Biochemist: The target is a four-helix bundle copper-binding protein from Bacteroidota: MKNISQEMQSCIDSCYSAVTASRVCLDQHMREPDMKQCHKLCLDTIAIATACAGMCAAKSDYVGQVSSVCAQVCRDCADECAKFDSEVCRECARTCRECADKCEAMAA

The starting minibinder is: MSEYAYEILELYGALYGINIDEFIKLALELRKKYRGDDAVEKIASILAKKYGSHLKPDIKIMVHTIIS

In silico complex, binder last:
Amino acid sequence: MKNISQEMQSCIDSCYSAVTASRVCLDQHMREPDMKQCHKLCLDTIAIATACAGMCAAKSDYVGQVSSVCAQVCRDCADECAKFDSEVCRECARTCRECADKCEAMAA
Amino acid sequence: MSEYAYEILELYGALYGINIDEFIKLALELRKKYRGDDAVEKIASILAKKYGSHLKPDIKIMVHTIIS
């Protein structure tokens, strides 16, 4: 889109990457009761990052607010996923941390 | 299905307004008909027509958890 800044496009892309990584983490680990907080945060990430990407693309007046919440959720999700020794969890942690960084930039 | 798996599935369904008891019942009924290696894909495709095609990635994960 020619009216989307490079920073906003990067935020949108990182949101969809966080959604995908959270889905993969859930699919591989959802039966593991020791990972309950991780699962809940992955579900939160799917919800908020999907909304954030869509609102950024639509140039919503609420981009600053939704991206602030998305950054908080993604950072918490990354911190939780980092507790587990799994390639999928490490990838989810890295991806969600990048999404949090991009969303913080949009909130500013 | 364990109490833990049910709890997480209930939260997952709640994101999209999906009644998890109905979803599980339908998935298990379809499991009787679809027994092959592609059962998750086939059941998820059918349930996505009911609940929303845009939700198919999530529905596949939910079906995978229920029937595996």
């Amino acid at each position: 889109m020619k009216n989307i800044s490079q920073e906003m496009q990067s935020c949108i892309d990182s949101c969809y990457s966080a959604v995908t990584a959270s889905r993969v983490c859930l699919d591989q680990h959802m039966r593991e009761p020791d990972m309950k907080q991780c699962h809940k945060l992955c579900l939160d990430t799917i919800a908020i990052a999907t909304a954030c990407a869509g609102m950024c693309a639509a140039k919503s007046d609420y981009v600053g607010q939704v991206s602030s919440v998305c950054a908080q959720v993604c950072r918490d999700c990354a911190d939780e996923c980092a507790k587990f020794d799994s390639e999928v969890c490490r990838e989810c942690a890295r991806t969600c941390r990048e999404c949090a960084d991009k969303c913080e930039a949009m909130a500013a | 299905m364990s109490e833990y798996a049910y709890e997480i599935l209930e939260l997952y369904g709640a994101l999209y307004g999906i009644n998890i008891d109905e979803f599980i019942k339908l998935a298990l009924e379809l499991r009787k008909k679809y027994r092959g290696d592609d059962a998750v894909e086939k059941i998820a495709s059918i349930l996505a027509k009911k609940y929303g095609s845009h939700l198919k990635p999530d529905i596949k994960i939910m079906v995978h958890t229920i029937i595996s």

Structural biologist: Every structure and binding effect here is computed, not measured.

Biochemist: Does a binder with phenylalanine in place of Leu15, glutamate in place of Asp58 and tyrosine in place of Thr65 outperform the starting sequence?

Structural biologist: No, it is predicted to underperform badly, with no reliable docking. Originally, Leu15 in helix 1 packs against target Leu43, while in helix 4 Asp58 pairs with target Arg23 and Thr65 meets target Met30 and Arg31. The larger replacements may crowd these sites. We keep the starting design as the parent sequence.

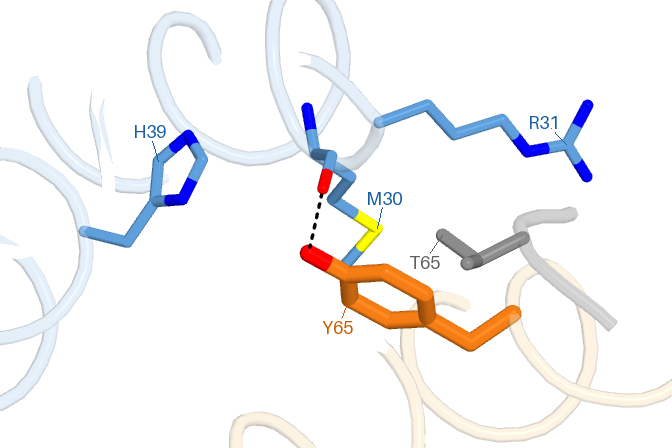
Tyrosine (orange) in place of Thr65 (gray), with target Met30, Arg31 and His39 (blue). These views use one predicted model apiece and draw its polar contacts as dashes; some don't hold up in repeat predictions, and the text doesn't count them.

Biochemist: Is the variant with isoleucine in place of Tyr4, valine in place of Ile8 and leucine in place of Ile61 worse at binding?

Structural biologist: Yes, predicted binding is worse, so it is dropped. The binder shifts: position 4 loses its hydrogen bond to target His39, and position 8 leaves target Met30 and His39, only grazing Leu43. Leu61 adds target Leu26, apparently without compensating.

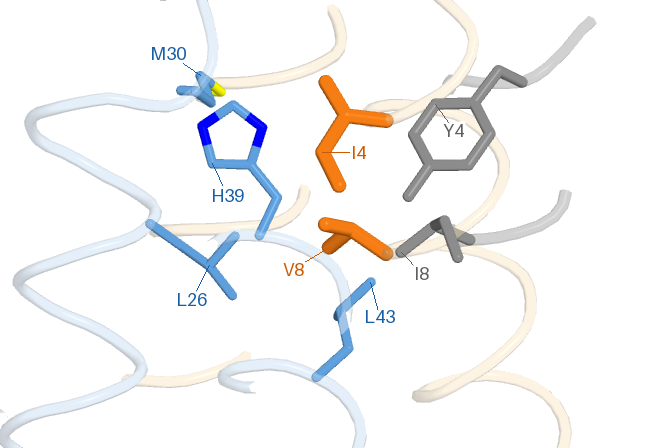
Isoleucine in place of Tyr4 and valine in place of Ile8, old binder superposed on the new pose, with target Leu26, Met30, His39 and Leu43.

Biochemist: Do leucine in place of Pro57 and tyrosine in place of Asp58 weaken binding?

Structural biologist: Yes, greatly in the prediction, which finds no dependable pose. Both original residues engage target Arg23, and tyrosine lacks the charge for Asp58's salt bridge. The parent sequence stays.

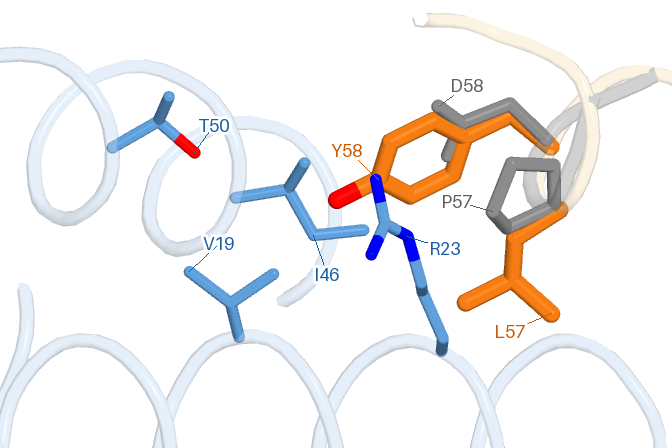
Leucine in place of Pro57 and tyrosine in place of Asp58, overlaid on the earlier pose, near target Arg23.

Biochemist: Do alanine in place of Glu7 and valine in place of Leu15 make the association less stable?

Structural biologist: Yes, the predicted association is far less stable, with no settled placement. Alanine cannot form Glu7's salt bridge to target Lys36, and valine may fall short of target Leu43. Neither is kept.

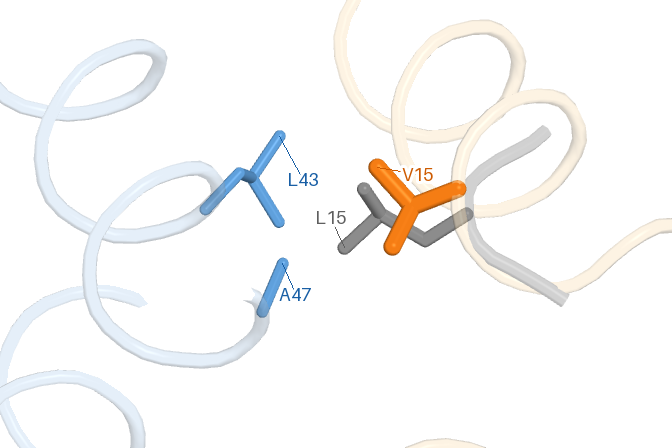
Valine in place of Leu15, overlaid on the earlier pose, with target Leu43 and Ala47.

Biochemist: Do glutamine in place of Leu15 and lysine in place of His64 tighten or loosen the complex?

Structural biologist: They tighten the modelled complex, giving a new parent sequence. Gln15 still packs against target Leu43. In helix 4, Lys64 replaces histidine's hydrogen bond to target Asp27 with packing and a salt bridge. That charge pairing plausibly helps, though either mutation could be responsible.

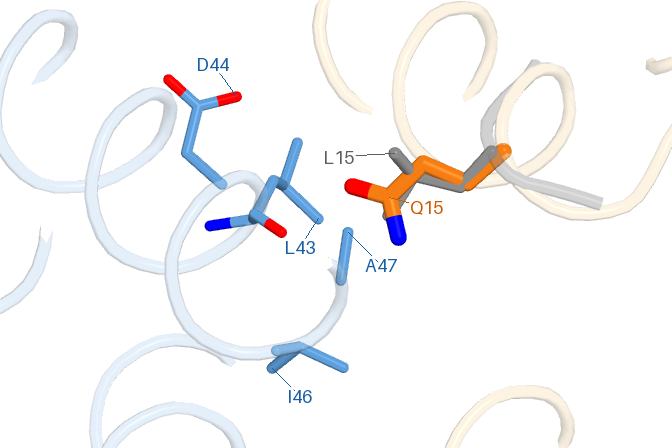
Glutamine in place of Leu15, with target Leu43, Asp44, Ile46 and Ala47.

Biochemist: Will the target be bound less tightly with glutamate in place of both Ala5 and Ala14, and valine in place of Ala44?

Structural biologist: Yes, much less tightly by prediction, so we discard them. None of these alanines steadily touches the target. Glu5 gains a salt bridge to target Arg31, while Glu14 and helix 3's Val44 make no lasting contact. Meanwhile Lys64 and Thr65 lose packing on target Asp27 and Met30, which may outweigh the gain.

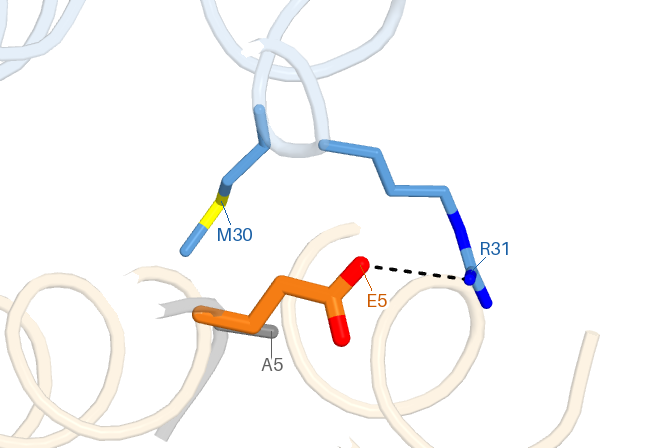
Glutamate in place of Ala5, with target Met30 and Arg31.

Biochemist: Does the variant with arginine in place of Glu7 and proline in place of Ser68 outperform the parent sequence?

Structural biologist: No, it is predicted to fall far behind, without a credible pose, and is set aside. Arginine would face target Lys36 with a like charge, and proline may disturb the terminal residue's backbone hydrogen bond to target Arg31.

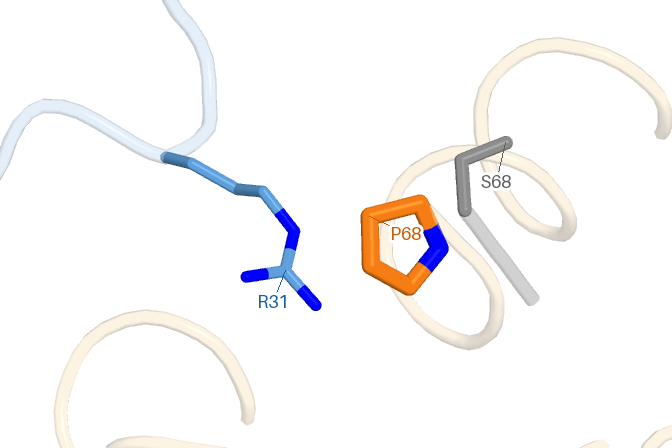
Proline in place of Ser68, with target Arg31.

Biochemist: Is binding worse with alanine in place of Pro57 and glutamate in place of Ile61?

Structural biologist: Yes, far worse in the model, which cannot place the binder reliably. Pro57 rests on target Arg23, and Ile61 on target Arg23, Asp27 and Met30. Glutamate probably suffers beside acidic Asp27 and nonpolar Met30. The parent sequence stands.

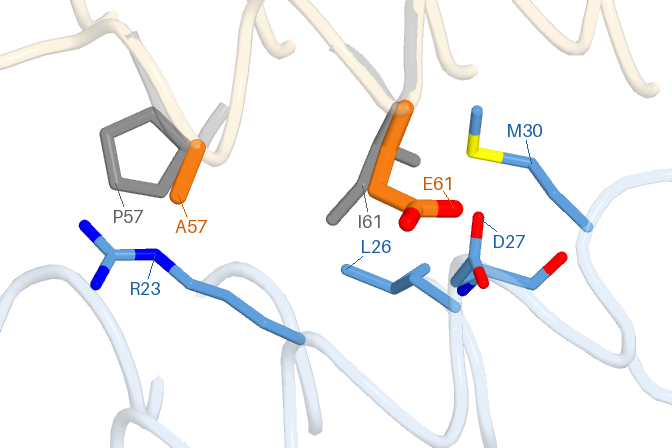
Alanine in place of Pro57 and glutamate in place of Ile61, overlaid on the earlier pose, with target Arg23, Asp27 and Met30.

Biochemist: Do histidine in place of Tyr4, tryptophan in place of Tyr12 and glutamate in place of Lys25 weaken binding?

Structural biologist: No, they strengthen predicted binding and all carry forward. His4 keeps the hydrogen bond to target His39 and adds one to the backbone of target Met30. Trp12, like tyrosine, covers target Leu26, Met30 and Leu43, and its broader ring may suit that hydrophobic patch. Position 25, in helix 2, stays off the interface. Their separate contributions are unresolved.

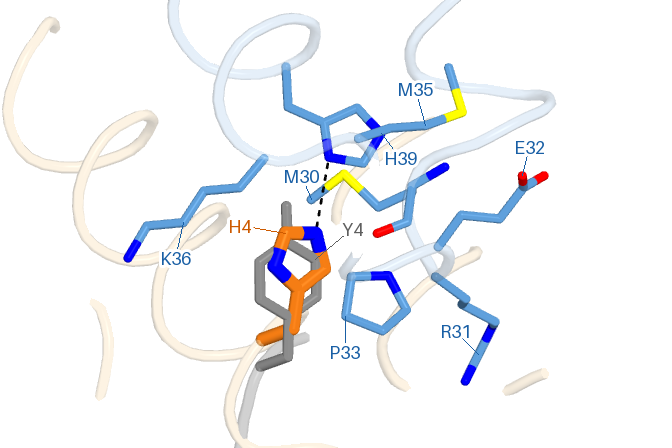
Histidine in place of Tyr4, with target Met30, Pro33, Lys36 and His39.

Biochemist: Do proline in place of both Glu7 and Ile8, and asparagine in place of Gln15, destabilize the association?

Structural biologist: Yes, severely in the prediction, leaving no trustworthy complex. Consecutive prolines probably break helix 1 where it meets target Met30, Lys36 and His39. Shorter asparagine may also miss the hydrogen bond Gln15 now makes to target Leu43's backbone. None is retained.

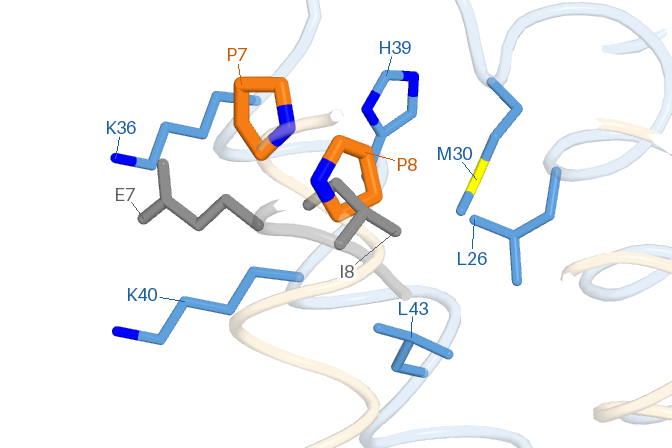
Proline in place of Glu7 and Ile8, with target Met30, Lys36 and His39.

Biochemist: Do tryptophan in place of Leu11, serine in place of Asp58 and arginine in place of Thr65 tighten or loosen the complex?

Structural biologist: They loosen the modelled complex greatly, and its arrangement becomes uncertain. Tryptophan may crowd target Lys40, where Leu11 packs. Serine gives up the salt bridge to target Arg23, and Arg65 could repel target Arg31. We keep the parent sequence.

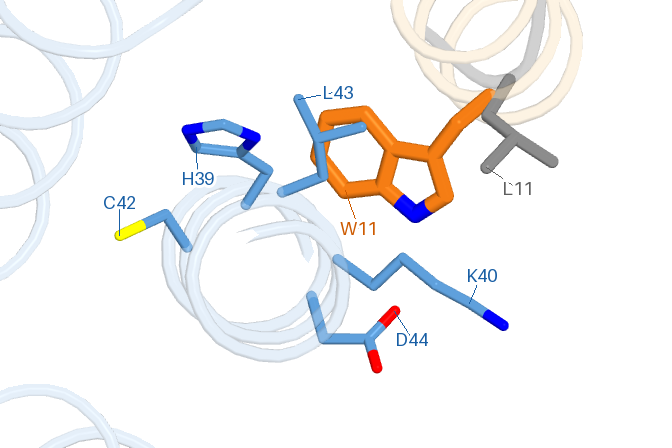
Tryptophan in place of Leu11, overlaid on the earlier pose, with target His39, Lys40 and Leu43.

Biochemist: Will the target be bound less tightly with valine in place of Ala5 and glutamate in place of the binder's Leu26?

Structural biologist: No, more tightly by prediction, so this becomes the parent sequence. Ala5 only brushes target Met30, whereas Val5 packs against Met30 and Arg31, and Lys64's packing on target Asp27 returns. Binder position 26, in helix 2, has no steady contact either way, so valine's added nonpolar surface is the likelier, though unproven, cause.

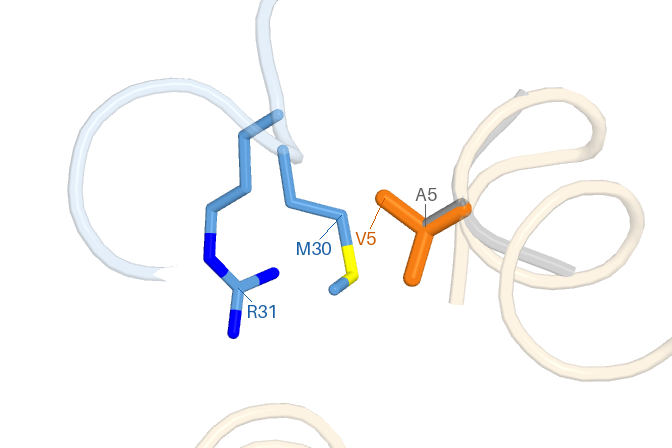
Valine in place of Ala5, with target Met30 and Arg31.

Biochemist: Does the variant with threonine in place of Tyr16 and leucine in place of Lys64 outperform the parent sequence?

Structural biologist: No, it is predicted to do far worse and is dropped. Position 16 loses a faint contact with target Ile46. Probably more costly, leucine cannot pair with target Asp27, and Val5 and Trp12 come off target Met30.

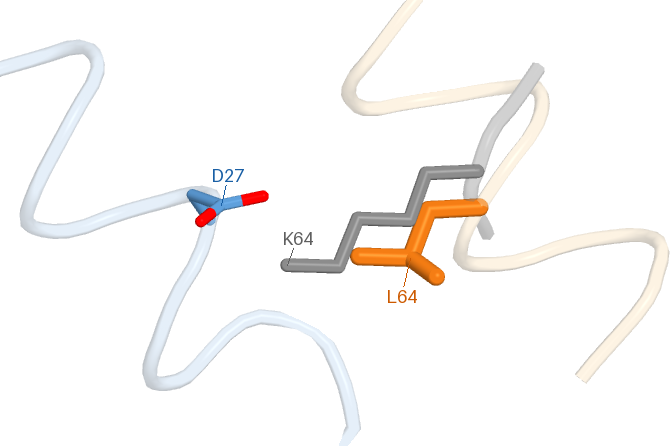
Leucine in place of Lys64, with target Asp27.

Biochemist: Is binding worse with methionine in place of His4, arginine in place of Lys64 and alanine in place of Thr65?

Structural biologist: Yes, predicted binding is much worse, so nothing carries forward. Arg64 and Ala65 preserve their predecessors' contacts. Met4, however, loses the hydrogen bonds to target Met30 and His39, and Trp12 leaves target Leu26 and Met30, making position 4 the main suspect.

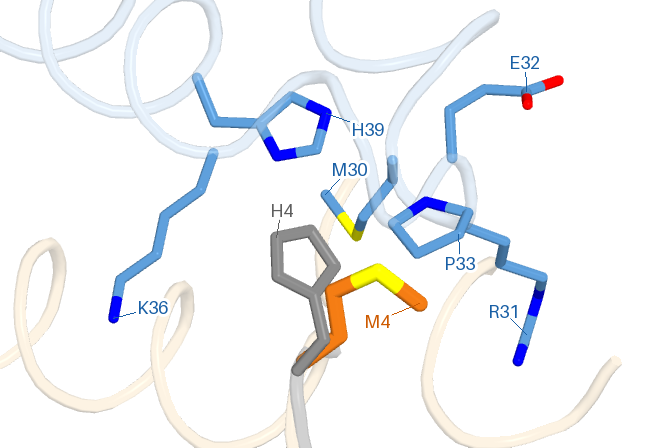
Methionine in place of His4, with target Met30, Arg31, Pro33 and His39.

Biochemist: Do aspartate in place of Glu7 and tyrosine in place of Lys64 weaken binding?

Structural biologist: Yes, substantially in the prediction. Asp7 still pairs with target Lys36, but Tyr64 merely skims target Asp27 and Arg31, so its lost salt bridge is the likelier cause. The parent sequence remains.

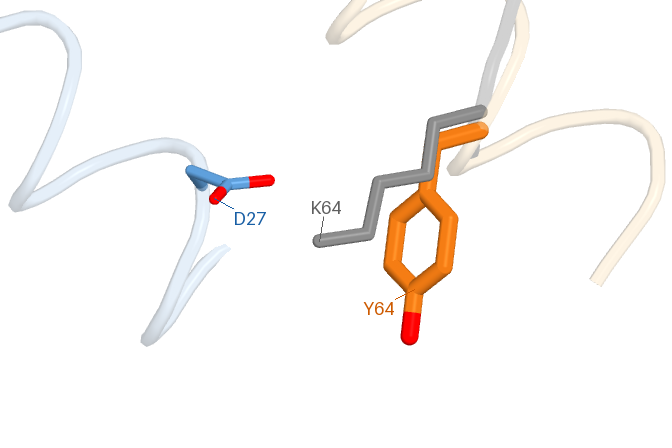
Tyrosine in place of Lys64, with target Asp27.

Biochemist: Do valine in place of Leu9 and glycine in place of Pro57 make the association less stable?

Structural biologist: Yes, the computed association is far less stable, so both are rejected. Position 9 grazes target Met30 either way, while glycine loses most of proline's packing on target Arg23. Added flexibility in helix 4 may contribute, since the contacts alone hardly explain so large a drop.

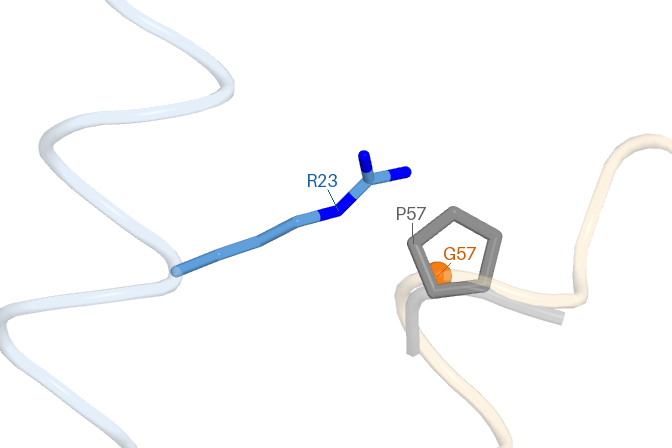
Glycine in place of Pro57, with target Arg23.

Biochemist: Which design is best overall?

Structural biologist: The one carrying His4, Val5, Trp12, Gln15, Glu25, Glu26 and Lys64, predicted to bind far better than the start, with a confidently modelled interface: MSEHVYEILELWGAQYGINIDEFIEEALELRKKYRGDDAVEKIASILAKKYGSHLKPDIKIMVKTIIS

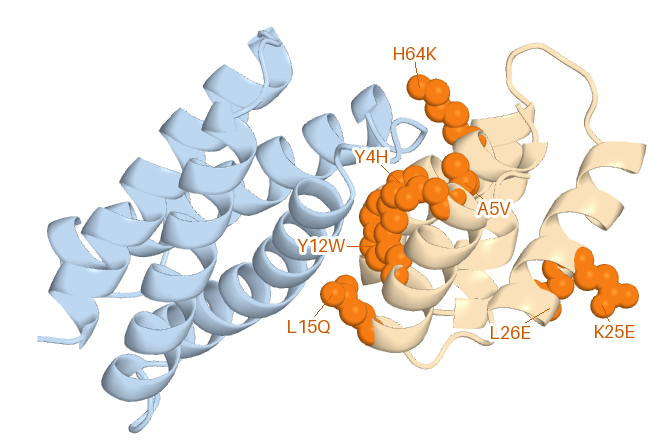
The final complex, with the target pale blue, the binder pale orange and the changed side chains as orange spheres.

Biochemist: What does this target want from a binder?

Structural biologist: The predictions favor nonpolar packing around target Met30 from Val5, Ile8, Trp12 and Thr65, with Trp12 also covering target Leu26 and Leu43. They favor complementary charges nearby: Glu7 for target Lys36, Asp58 for target Arg23 and Lys64 for target Asp27. Hydrogen-bonding side chains suit positions 4 and 15, with histidine reaching target Met30 and His39, and glutamine reaching target Leu43. Leu11 against target Lys40, and Pro57 and Ile61 against target Arg23, complete the packing.

Mutations always come in groups here, so individual preferences are inferences. Still, the predictions argue against breaking those charge pairs, putting prolines within helix 1, replacing Pro57, making position 61 acidic, or placing bulky side chains at 11, 15 or 65.